The target was an Lrp/AsnC family transcriptional regulator from Paracoccaceae: MTCVFVQFRCTPGQTYAVANAIWDREVVSELYSTSGEFDLIAKVYIPDEADVGHYLSERLFDIPGIQRTLTTMTFKAF

The starting antibody Fv, with VH and VL each numbered sequentially, was: VH: EVKLVESGGDLVKPGGSLKLSCAASGFTFSDRGMSWVRQTPDKRLEWVATIFPGGILTYYPDSVKGRFTISRDNAKNTLYLQIDSLKSEDTAIYFCARGTGKSGFKYWGQGTSVTVSS VL: DIVMTQSPATLSVTPGDRVSLSCRASQTIGYLLHWYQQKSHESPRLLIKFVSTLMSGIPSRFSGSGSGSDFTLSINSVEPEDVGVYYCQNSYDYPLTFGGGTKLEIK

Here is the predicted structure of the unmutated complex.
Amino acid sequence: MTCVFVQFRCTPGQTYAVANAIWDREVVSELYSTSGEFDLIAKVYIPDEADVGHYLSERLFDIPGIQRTLTTMTFKAF
Amino acid sequence: EVKLVESGGDLVKPGGSLKLSCAASGFTFSDRGMSWVRQTPDKRLEWVATIFPGGILTYYPDSVKGRFTISRDNAKNTLYLQIDSLKSEDTAIYFCARGTGKSGFKYWGQGTSVTVSS
Amino acid sequence: DIVMTQSPATLSVTPGDRVSLSCRASQTIGYLLHWYQQKSHESPRLLIKFVSTLMSGIPSRFSGSGSGSDFTLSINSVEPEDVGVYYCQNSYDYPLTFGGGTKLEIK
Repeated sequence: MTCVFVQFRCTPGQTYAVANAIWDREVVSELYSTSGEFDLIAKVYIPDEADVGHYLSERLFDIPGIQRTLTTMTFKAF
Repeated sequence: EVKLVESGGDLVKPGGSLKLSCAASGFTFSDRGMSWVRQTPDKRLEWVATIFPGGILTYYPDSVKGRFTISRDNAKNTLYLQIDSLKSEDTAIYFCARGTGKSGFKYWGQGTSVTVSS
Repeated sequence: DIVMTQSPATLSVTPGDRVSLSCRASQTIGYLLHWYQQKSHESPRLLIKFVSTLMSGIPSRFSGSGSGSDFTLSINSVEPEDVGVYYCQNSYDYPLTFGGGTKLEIK
């Protein structure tokens, strides 16, 4: 399993709707609201054999109300 | 049409083991988390296991941890629950449910009955 | 573990009554609270997710409200088909936990 973090910038007023849709996709393990340039951060465990970009785009990035995303790859947990 | 069908429930003695199965259809099985929820004779609902789409990330309550093992075969669209070291308090109807439970469980099977008695 | 407490245990009503079913969590859980209906000899049916989002196919007489640790399921005009047991479910953290249920009966 590869752990990645995905940050979402949402259309103003749509953050809860986007968060609910992210949960409905049944792929994220954790989801939080954040301050700053992004509105949400998600923790996603991805199978080692999967293409990270395809995995996320097929499952998350078509949700209405997402303006942009930032995916942070991880390499080692401490 | 989403369909979940459980099987493998039986009458067993304390200390015994069972393997429950849930055949899934009507959705892309490998894309969804899956869970088991049981209903005891007093009608209480208890979540007992969740497995995430990748098949590695799993969660259990303390009451079954170490005795229950959730697994999936994505090629066969099948969810499993291995239940070992059975106790009388494990007597329940076991439901297969689609999802991780974070947005609730929209789809349930009909359940399979497990009875643990001497 | 988050304990979900439902009240009343049993509610006997006349068709057309407005009813409210209570669910309380032992800590704040935000909006991560879902409601189910279970009729005799059936599997549970998800009525409402995320406190107040009504599932497709569920009659509009059902609604949910609350936040934090106190939640309410309301039926604004009970019908005979609403007989059953109603459960709330926490999804804030694992373990996921259910309330003990409220049995709704028609007089």

All structures and binding outcomes described here were computed, not measured.

The first mutant, VH Phe52Leu + VL Phe50Tyr, was predicted to bind far more weakly than the starting design, which remained the current lead. VH Phe52 had rested against target Ser29, and VL Phe50 against target Asn20 and Trp23. The mutant could not be placed reliably on the target, so the cost may have come from the lost ring, the added hydroxyl or both.

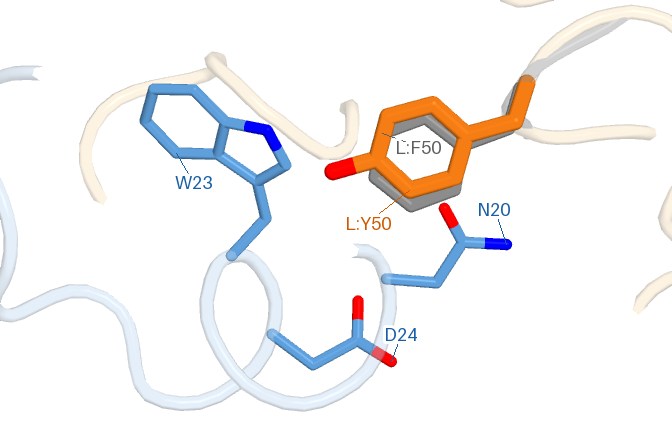
VL Phe50Tyr is overlaid on the earlier pose near target Asn20, Trp23 and Asp24, with the old side chain gray, the new one orange and the target residues blue. Dashes in these pictures mark polar contacts in a single prediction; only those that persist from model to model count as bonds in the text.

VH Ile56Asp + Leu57Glu was predicted to be tolerated, with no real change in binding, and was not kept. Asp56 touched target Met1 as isoleucine had, while Glu57 retained leucine's contact with target Tyr45 and also reached Met1. Neither position appeared to require a hydrophobic side chain.

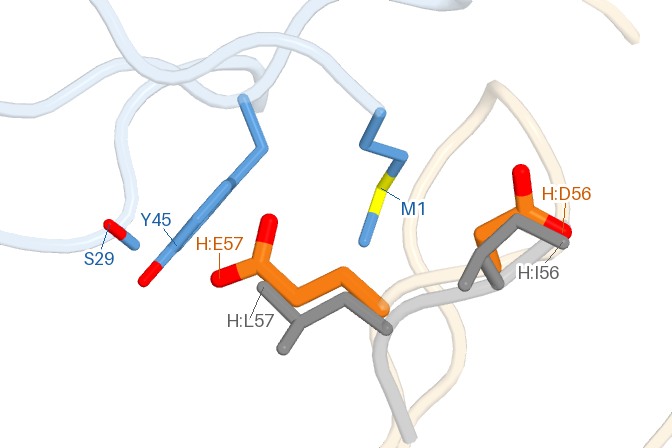
VH Ile56Asp and Leu57Glu are shown with target Met1, Ser29 and Tyr45.

With VH Arg32Tyr + Lys106Ala, the modelled interaction got weaker, and the pair was dropped. VH Arg32 had formed a salt bridge with target Glu26 and a hydrogen bond to the backbone of target Asp24, whereas VH Lys106 had no stable contact. Losing the arginine was thus the likelier cause, though the mutant's binding mode was uncertain.

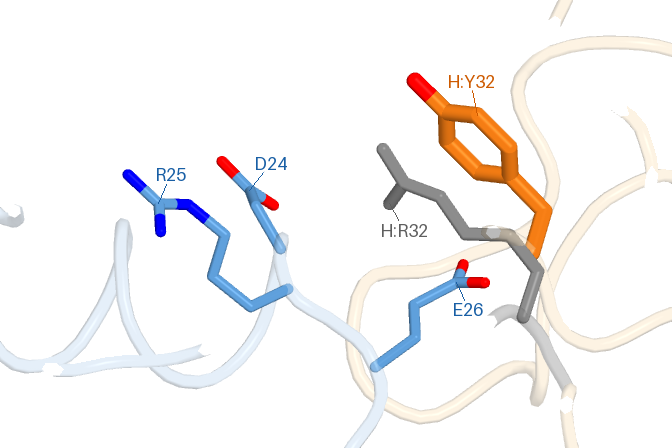
VH Arg32Tyr is shown beside target Asp24, Arg25 and Glu26.

VL Tyr31Met + Leu32Phe was predicted to impair binding severely and was set aside. Methionine lacked the hydroxyl of VL Tyr31, a residue that had hydrogen-bonded to target Asn20. Phenylalanine added bulk where VL Leu32 had only grazed target Trp23. Either could have mattered, but no dependable complex emerged to show how.

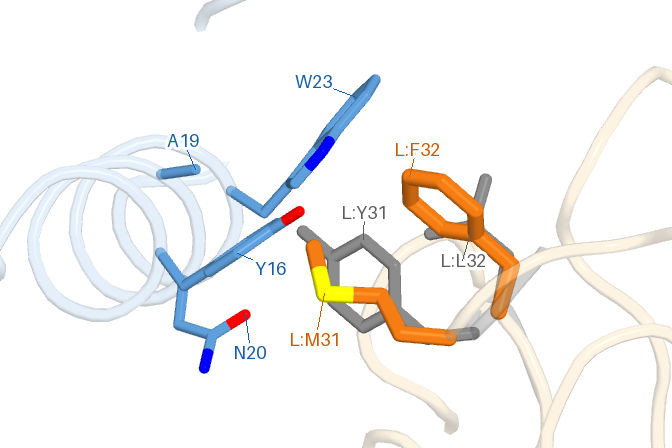
VL Tyr31Met and Leu32Phe appear with target Tyr16, Ala19, Asn20 and Trp23.

For VH Phe52Leu + VL Thr53Gly, predicted binding was much weaker, and the current lead stood. VL Thr53 had only brushed target Asn20, and the mutant found no convincing orientation. Leucine at VH 52 had now featured in two poor results, suggesting that the ring beside target Ser29 mattered, although that substitution was not tested alone.

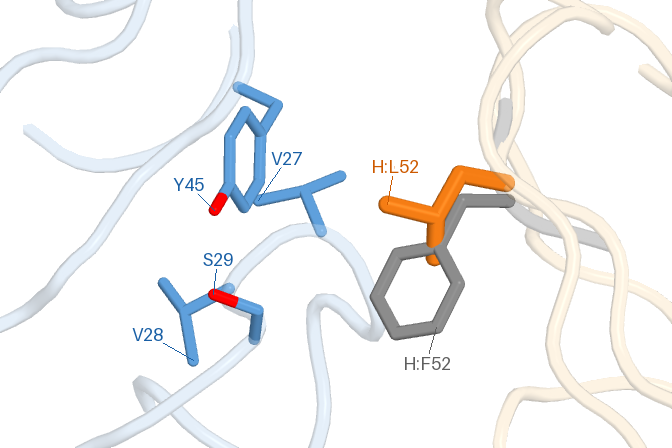
VH Phe52Leu is drawn with target Val27, Val28, Ser29 and Tyr45.

VH Phe52Leu + VL Tyr31Trp was predicted to be highly damaging and was discarded. Tryptophan kept VL 31 aromatic but changed the size and polar group of the residue that had bonded to target Asn20. With the VH Phe52 ring also gone and no trustworthy geometry, this said little about tryptophan itself.

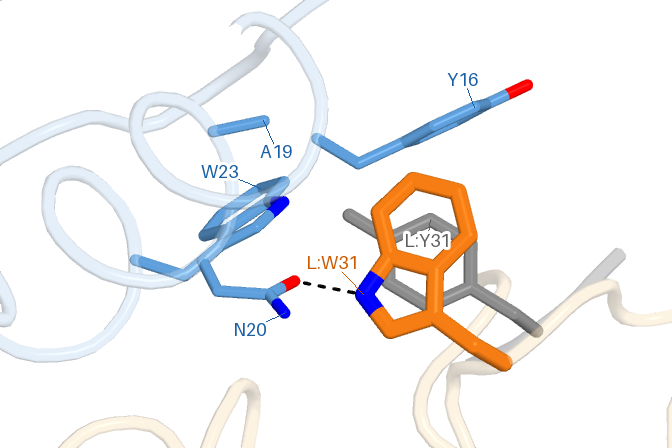
VL Tyr31Trp is shown near target Tyr16, Ala19, Asn20 and Trp23.

VH Ile56His + Lys102Arg was predicted to improve binding and became the current lead. In CDR-H3, Arg102 lay against target Trp23 as lysine had, and added a hydrogen bond to the backbone of target Ser29. VH His56 preserved the contact with target Met1, and VH Phe52 gained one with target Val27. Arginine's longer reach and extra hydrogen-bond donors offered a plausible explanation, but the credit belonged to the pair.

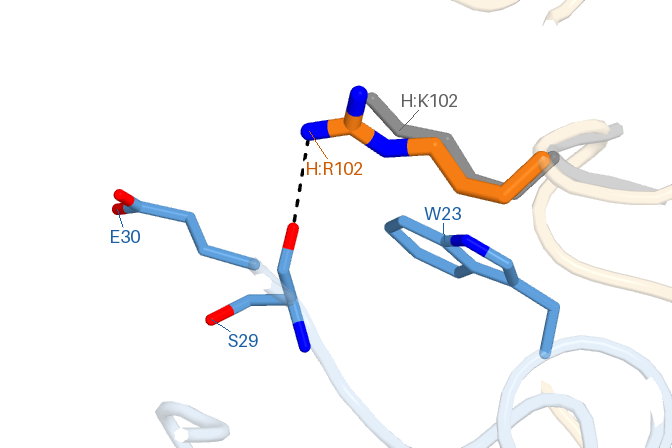
VH Lys102Arg appears with target Trp23, Ser29 and Glu30.

The modelled interface deteriorated sharply with VH Gly33Ala + VL Tyr31Val, and neither was retained. VH Gly33 had shared a backbone-to-backbone hydrogen bond with target Glu26, a close approach that even a methyl group might disturb. Valine was probably too short and nonpolar to replace VL Tyr31, which had touched target Tyr16 and bonded to Asn20. The mutant's own contacts could not be assigned with confidence.

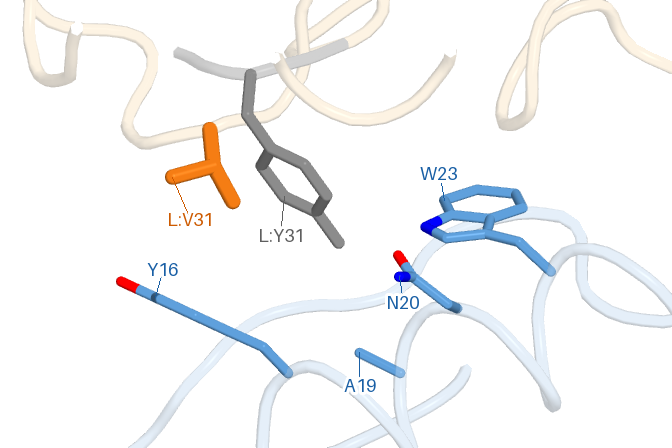
VL Tyr31Val is drawn beside target Tyr16, Ala19, Asn20 and Trp23.

VH Gly33Tyr + Ser103Met was predicted to bind much more weakly, leaving the current lead in place. Both substitutions enlarged small residues lying close to the target: VH Gly33 at target Glu26, and VH Ser103, which had nestled against target Trp23 and Asp24 and hydrogen-bonded to the latter. Crowding was a reasonable inference, although the mutant had no well-defined placement.

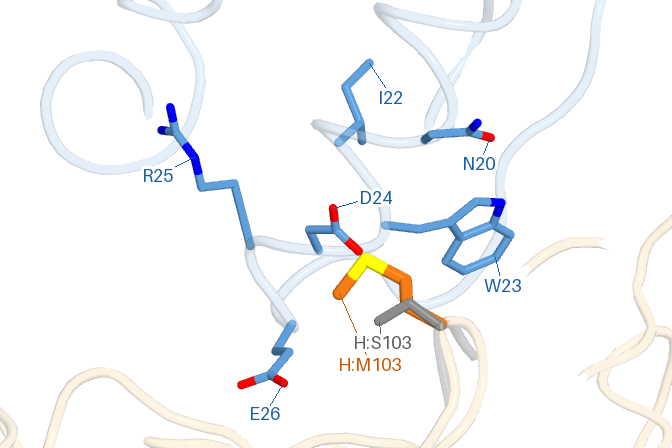
VH Ser103Met is overlaid on the earlier pose among target residues including Asn20, Trp23, Asp24 and Glu26.

VH Phe52Tyr + Thr100Leu was predicted to impair binding and was not adopted. VH Phe52 had lain along target Val27, Val28 and Ser29, which tyrosine only skimmed. VH Leu100 stayed against target Glu26 and made a backbone hydrogen bond to it, but VH Arg98 lost its salbridge-forming contact with that glutamate. The losses apparently outweighed the new bond.

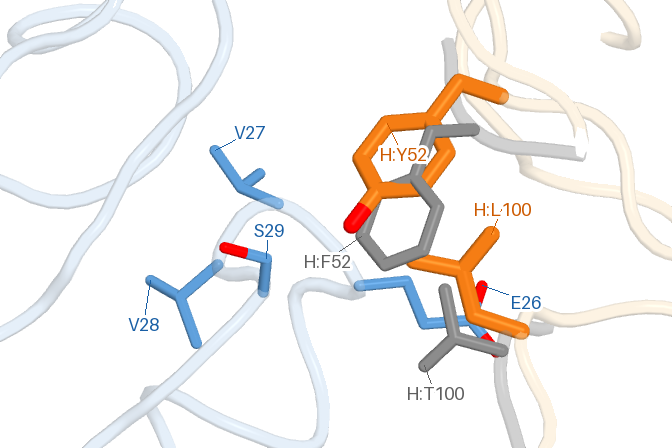
VH Phe52Tyr and Thr100Leu are shown with target Glu26, Val27, Val28 and Ser29.

With VH Gly99Lys + VL Lys49Arg, the modelled interaction became far weaker, and the pair was rejected. VL Arg49 maintained the framework salt bridge to target Asp24. Where VH Gly99 had hardly met target Glu26, lysine now pressed against it and engaged Asp24 through a salt bridge and a bond to its backbone. Other hydrogen bonds appeared too. However, VH Arg32 lost its links to target Asp24 and Glu26, and VH Asp31 its salt bridge to target Arg59. The new lysine may have displaced a better-placed partner from the same acidic patch.

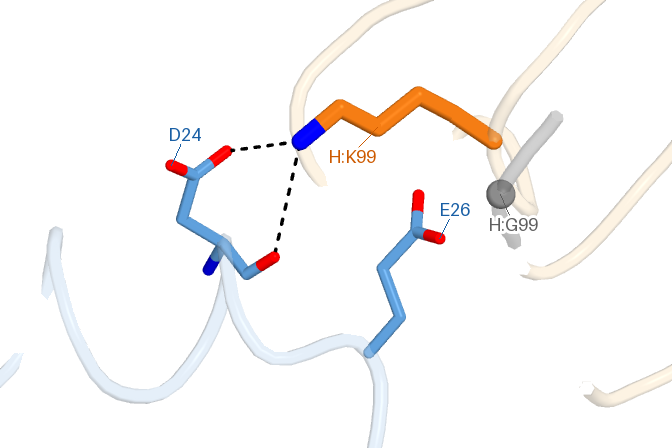
VH Gly99Lys appears beside target Asp24 and Glu26.

VH Gly54Leu + Leu57Glu was predicted to bind more tightly and took over as the current lead. In CDR-H2, Leu54 settled against target Pro47, which glycine had scarcely reached, and Glu57 hydrogen-bonded to target Ser29 while staying on Tyr45. VH His56 also met Pro47, and VH Gly33 gained a backbone bond to target Glu26. In exchange, VH Asp31 lost its salt bridge to target Arg59, and VH Phe52 left target Val27 and Ser29. Glu57 had earlier belonged to a neutral pair, which hinted that nonpolar packing on the proline helped, without proving it.

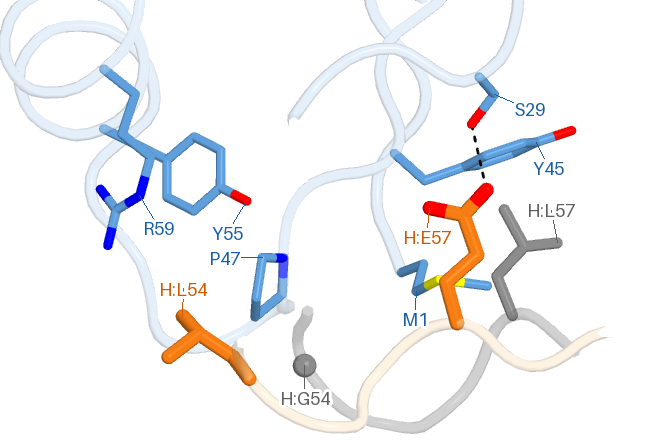
VH Gly54Leu and Leu57Glu are drawn with target Met1, Ser29, Tyr45, Pro47, Tyr55 and Arg59.

VH Thr100Glu + VL Phe50Ala was predicted to be severely damaging and went no further. VH Thr100 had contacted target Glu26 and made a backbone bond to it, so a glutamate there risked charge repulsion. Alanine at VL 50 removed the ring that had covered target Asn20 and Trp23. Both explanations remained tentative, since the complex could not be modelled reliably.

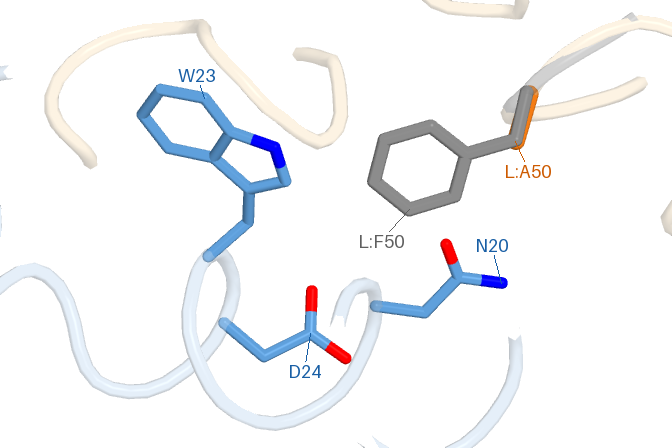
VL Phe50Ala is overlaid on the earlier pose near target Asn20, Trp23 and Asp24.

After VH Arg32Tyr + VL Tyr31Arg, the modelled interface deteriorated greatly, so the current lead was unchanged. VH Tyr32 touched target Glu26 but could not replace arginine's salt bridge, and Glu26 also lost its bond to VH Gly33 and its packing with VH Thr100. VL Arg31 stayed on target Tyr16 but gave up the hydrogen bond to Asn20. VH Phe52 regained target Ser29, while VH His56 slipped off Pro47. Simple contact seemed a poor substitute for matched polar partners.

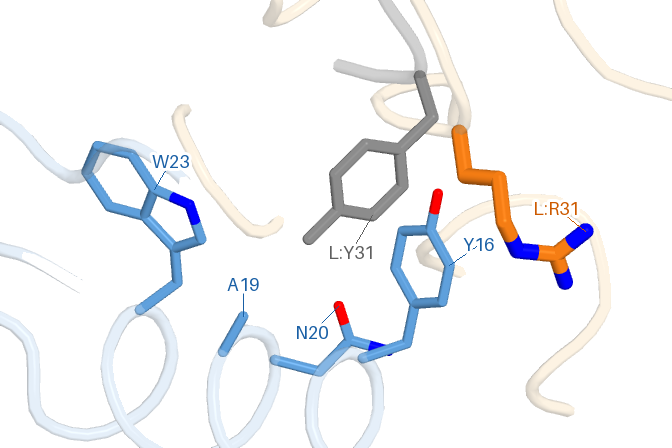
VL Tyr31Arg is shown with target Tyr16, Ala19, Asn20 and Trp23.

VH Thr100Asn + Lys106Asp was predicted to be advantageous and was carried forward as the current lead. VH Asn100 engaged target Glu26 just as threonine had, and neither residue at VH 106 made a lasting target contact, so the direct contacts did not explain the gain. Nearby, VH Ser103 acquired a hydrogen bond to the backbone of target Asp24, perhaps reflecting a small adjustment of CDR-H3.

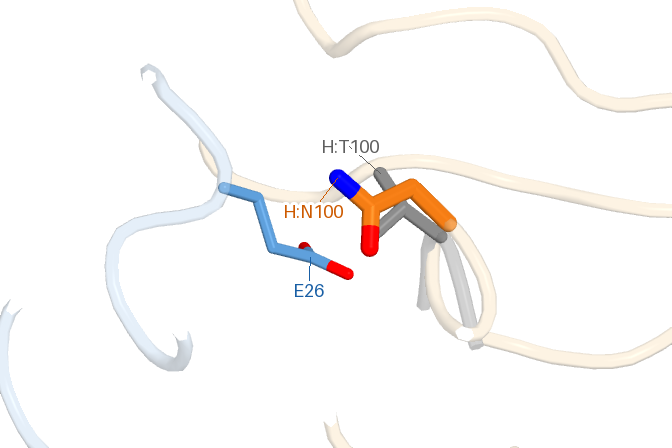
VH Thr100Asn appears next to target Glu26.

For VH Phe52Arg + Ser103His, the modelled interaction was much weaker, and both were left behind. VH Phe52 had by then been resting on target Glu26, and VH Ser103 had bonded to both the backbone and side chain of target Asp24. Arginine might have seemed suited to that acidic neighbourhood, but no credible binding mode emerged. Histidine, like methionine before it, may have been too large for the serine's place.

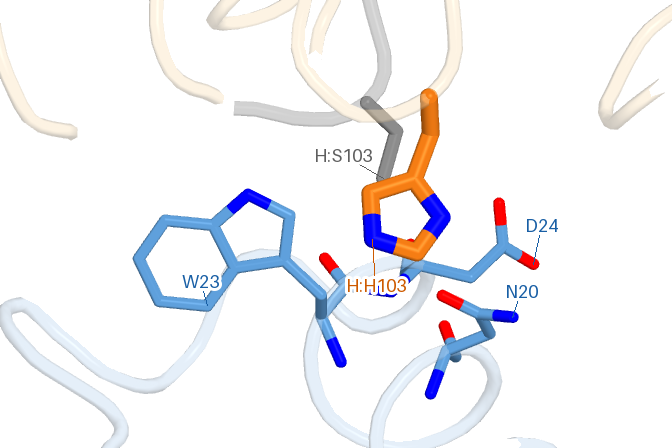
VH Ser103His is drawn with target Asn20, Trp23 and Asp24.

VH Arg102Tyr + VL Leu32Tyr was predicted to impair binding greatly and was not kept. Both tyrosines contacted target Trp23, as their predecessors had, and VH His56 gained packing with target Tyr45. Yet VH 102 lost its bond to the backbone of target Ser29, and VH Ser103 its bond to the backbone of target Asp24. More rings around the tryptophan apparently could not compensate.

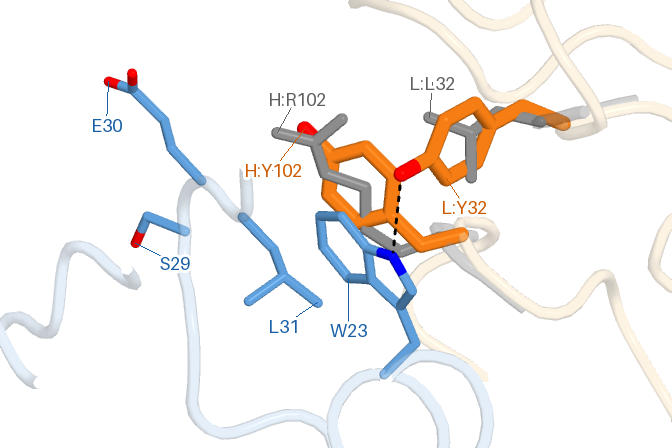
VH Arg102Tyr and VL Leu32Tyr are shown with target Trp23, Ser29, Glu30 and Leu31.

The best design overall carried VH Gly54Leu + Ile56His + Leu57Glu + Thr100Asn + Lys102Arg + Lys106Asp, with VL unchanged. It was predicted to bind far more tightly than the starting design, through a confidently modelled interface.

Its sequence was: VH: EVKLVESGGDLVKPGGSLKLSCAASGFTFSDRGMSWVRQTPDKRLEWVATIFPLGHETYYPDSVKGRFTISRDNAKNTLYLQIDSLKSEDTAIYFCARGNGRSGFDYWGQGTSVTVSS VL: DIVMTQSPATLSVTPGDRVSLSCRASQTIGYLLHWYQQKSHESPRLLIKFVSTLMSGIPSRFSGSGSGSDFTLSINSVEPEDVGVYYCQNSYDYPLTFGGGTKLEIK

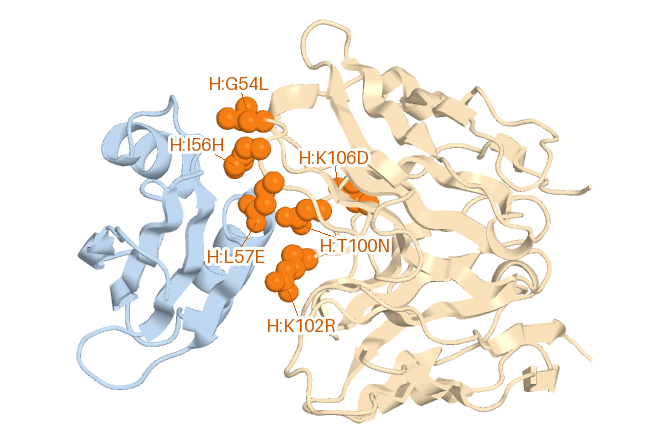
The whole final complex is shown with the target pale blue, the binder pale orange and the side chains that differ from the start as orange spheres.

Because substitutions came in pairs, the lessons for single positions remained inferences. At target Asp24 and Glu26, the predictions favored well-placed positive charges, with VL Lys49 facing the first and VH Arg32 the second. They also favored small or polar residues able to hydrogen-bond at close range, namely VH Gly33, Asn100 and Ser103. Along the target helix bearing Tyr16, Asn20 and Trp23, they favored a hydrogen-bonding aromatic at VL 31, leucine at VL 32 and phenylalanine at VL 50, with VH Arg102 spanning from Trp23 to the backbone of target Ser29. In CDR-H2, the preferred set was Phe52, a nonpolar Leu54 on target Pro47, His56 bonding to the backbone of target Tyr45, and Glu57 bonding to target Ser29.

The predictions disfavored mutants that enlarged VH Gly33, Gly99 or Ser103, put an aromatic ring at VL 32, or replaced VH Arg32, VH Phe52, VL Tyr31 or VL Phe50. They favored adding packing and hydrogen bonds through CDR-H2 and CDR-H3 while preserving the polar anchors on target Asn20, Asp24 and Glu26.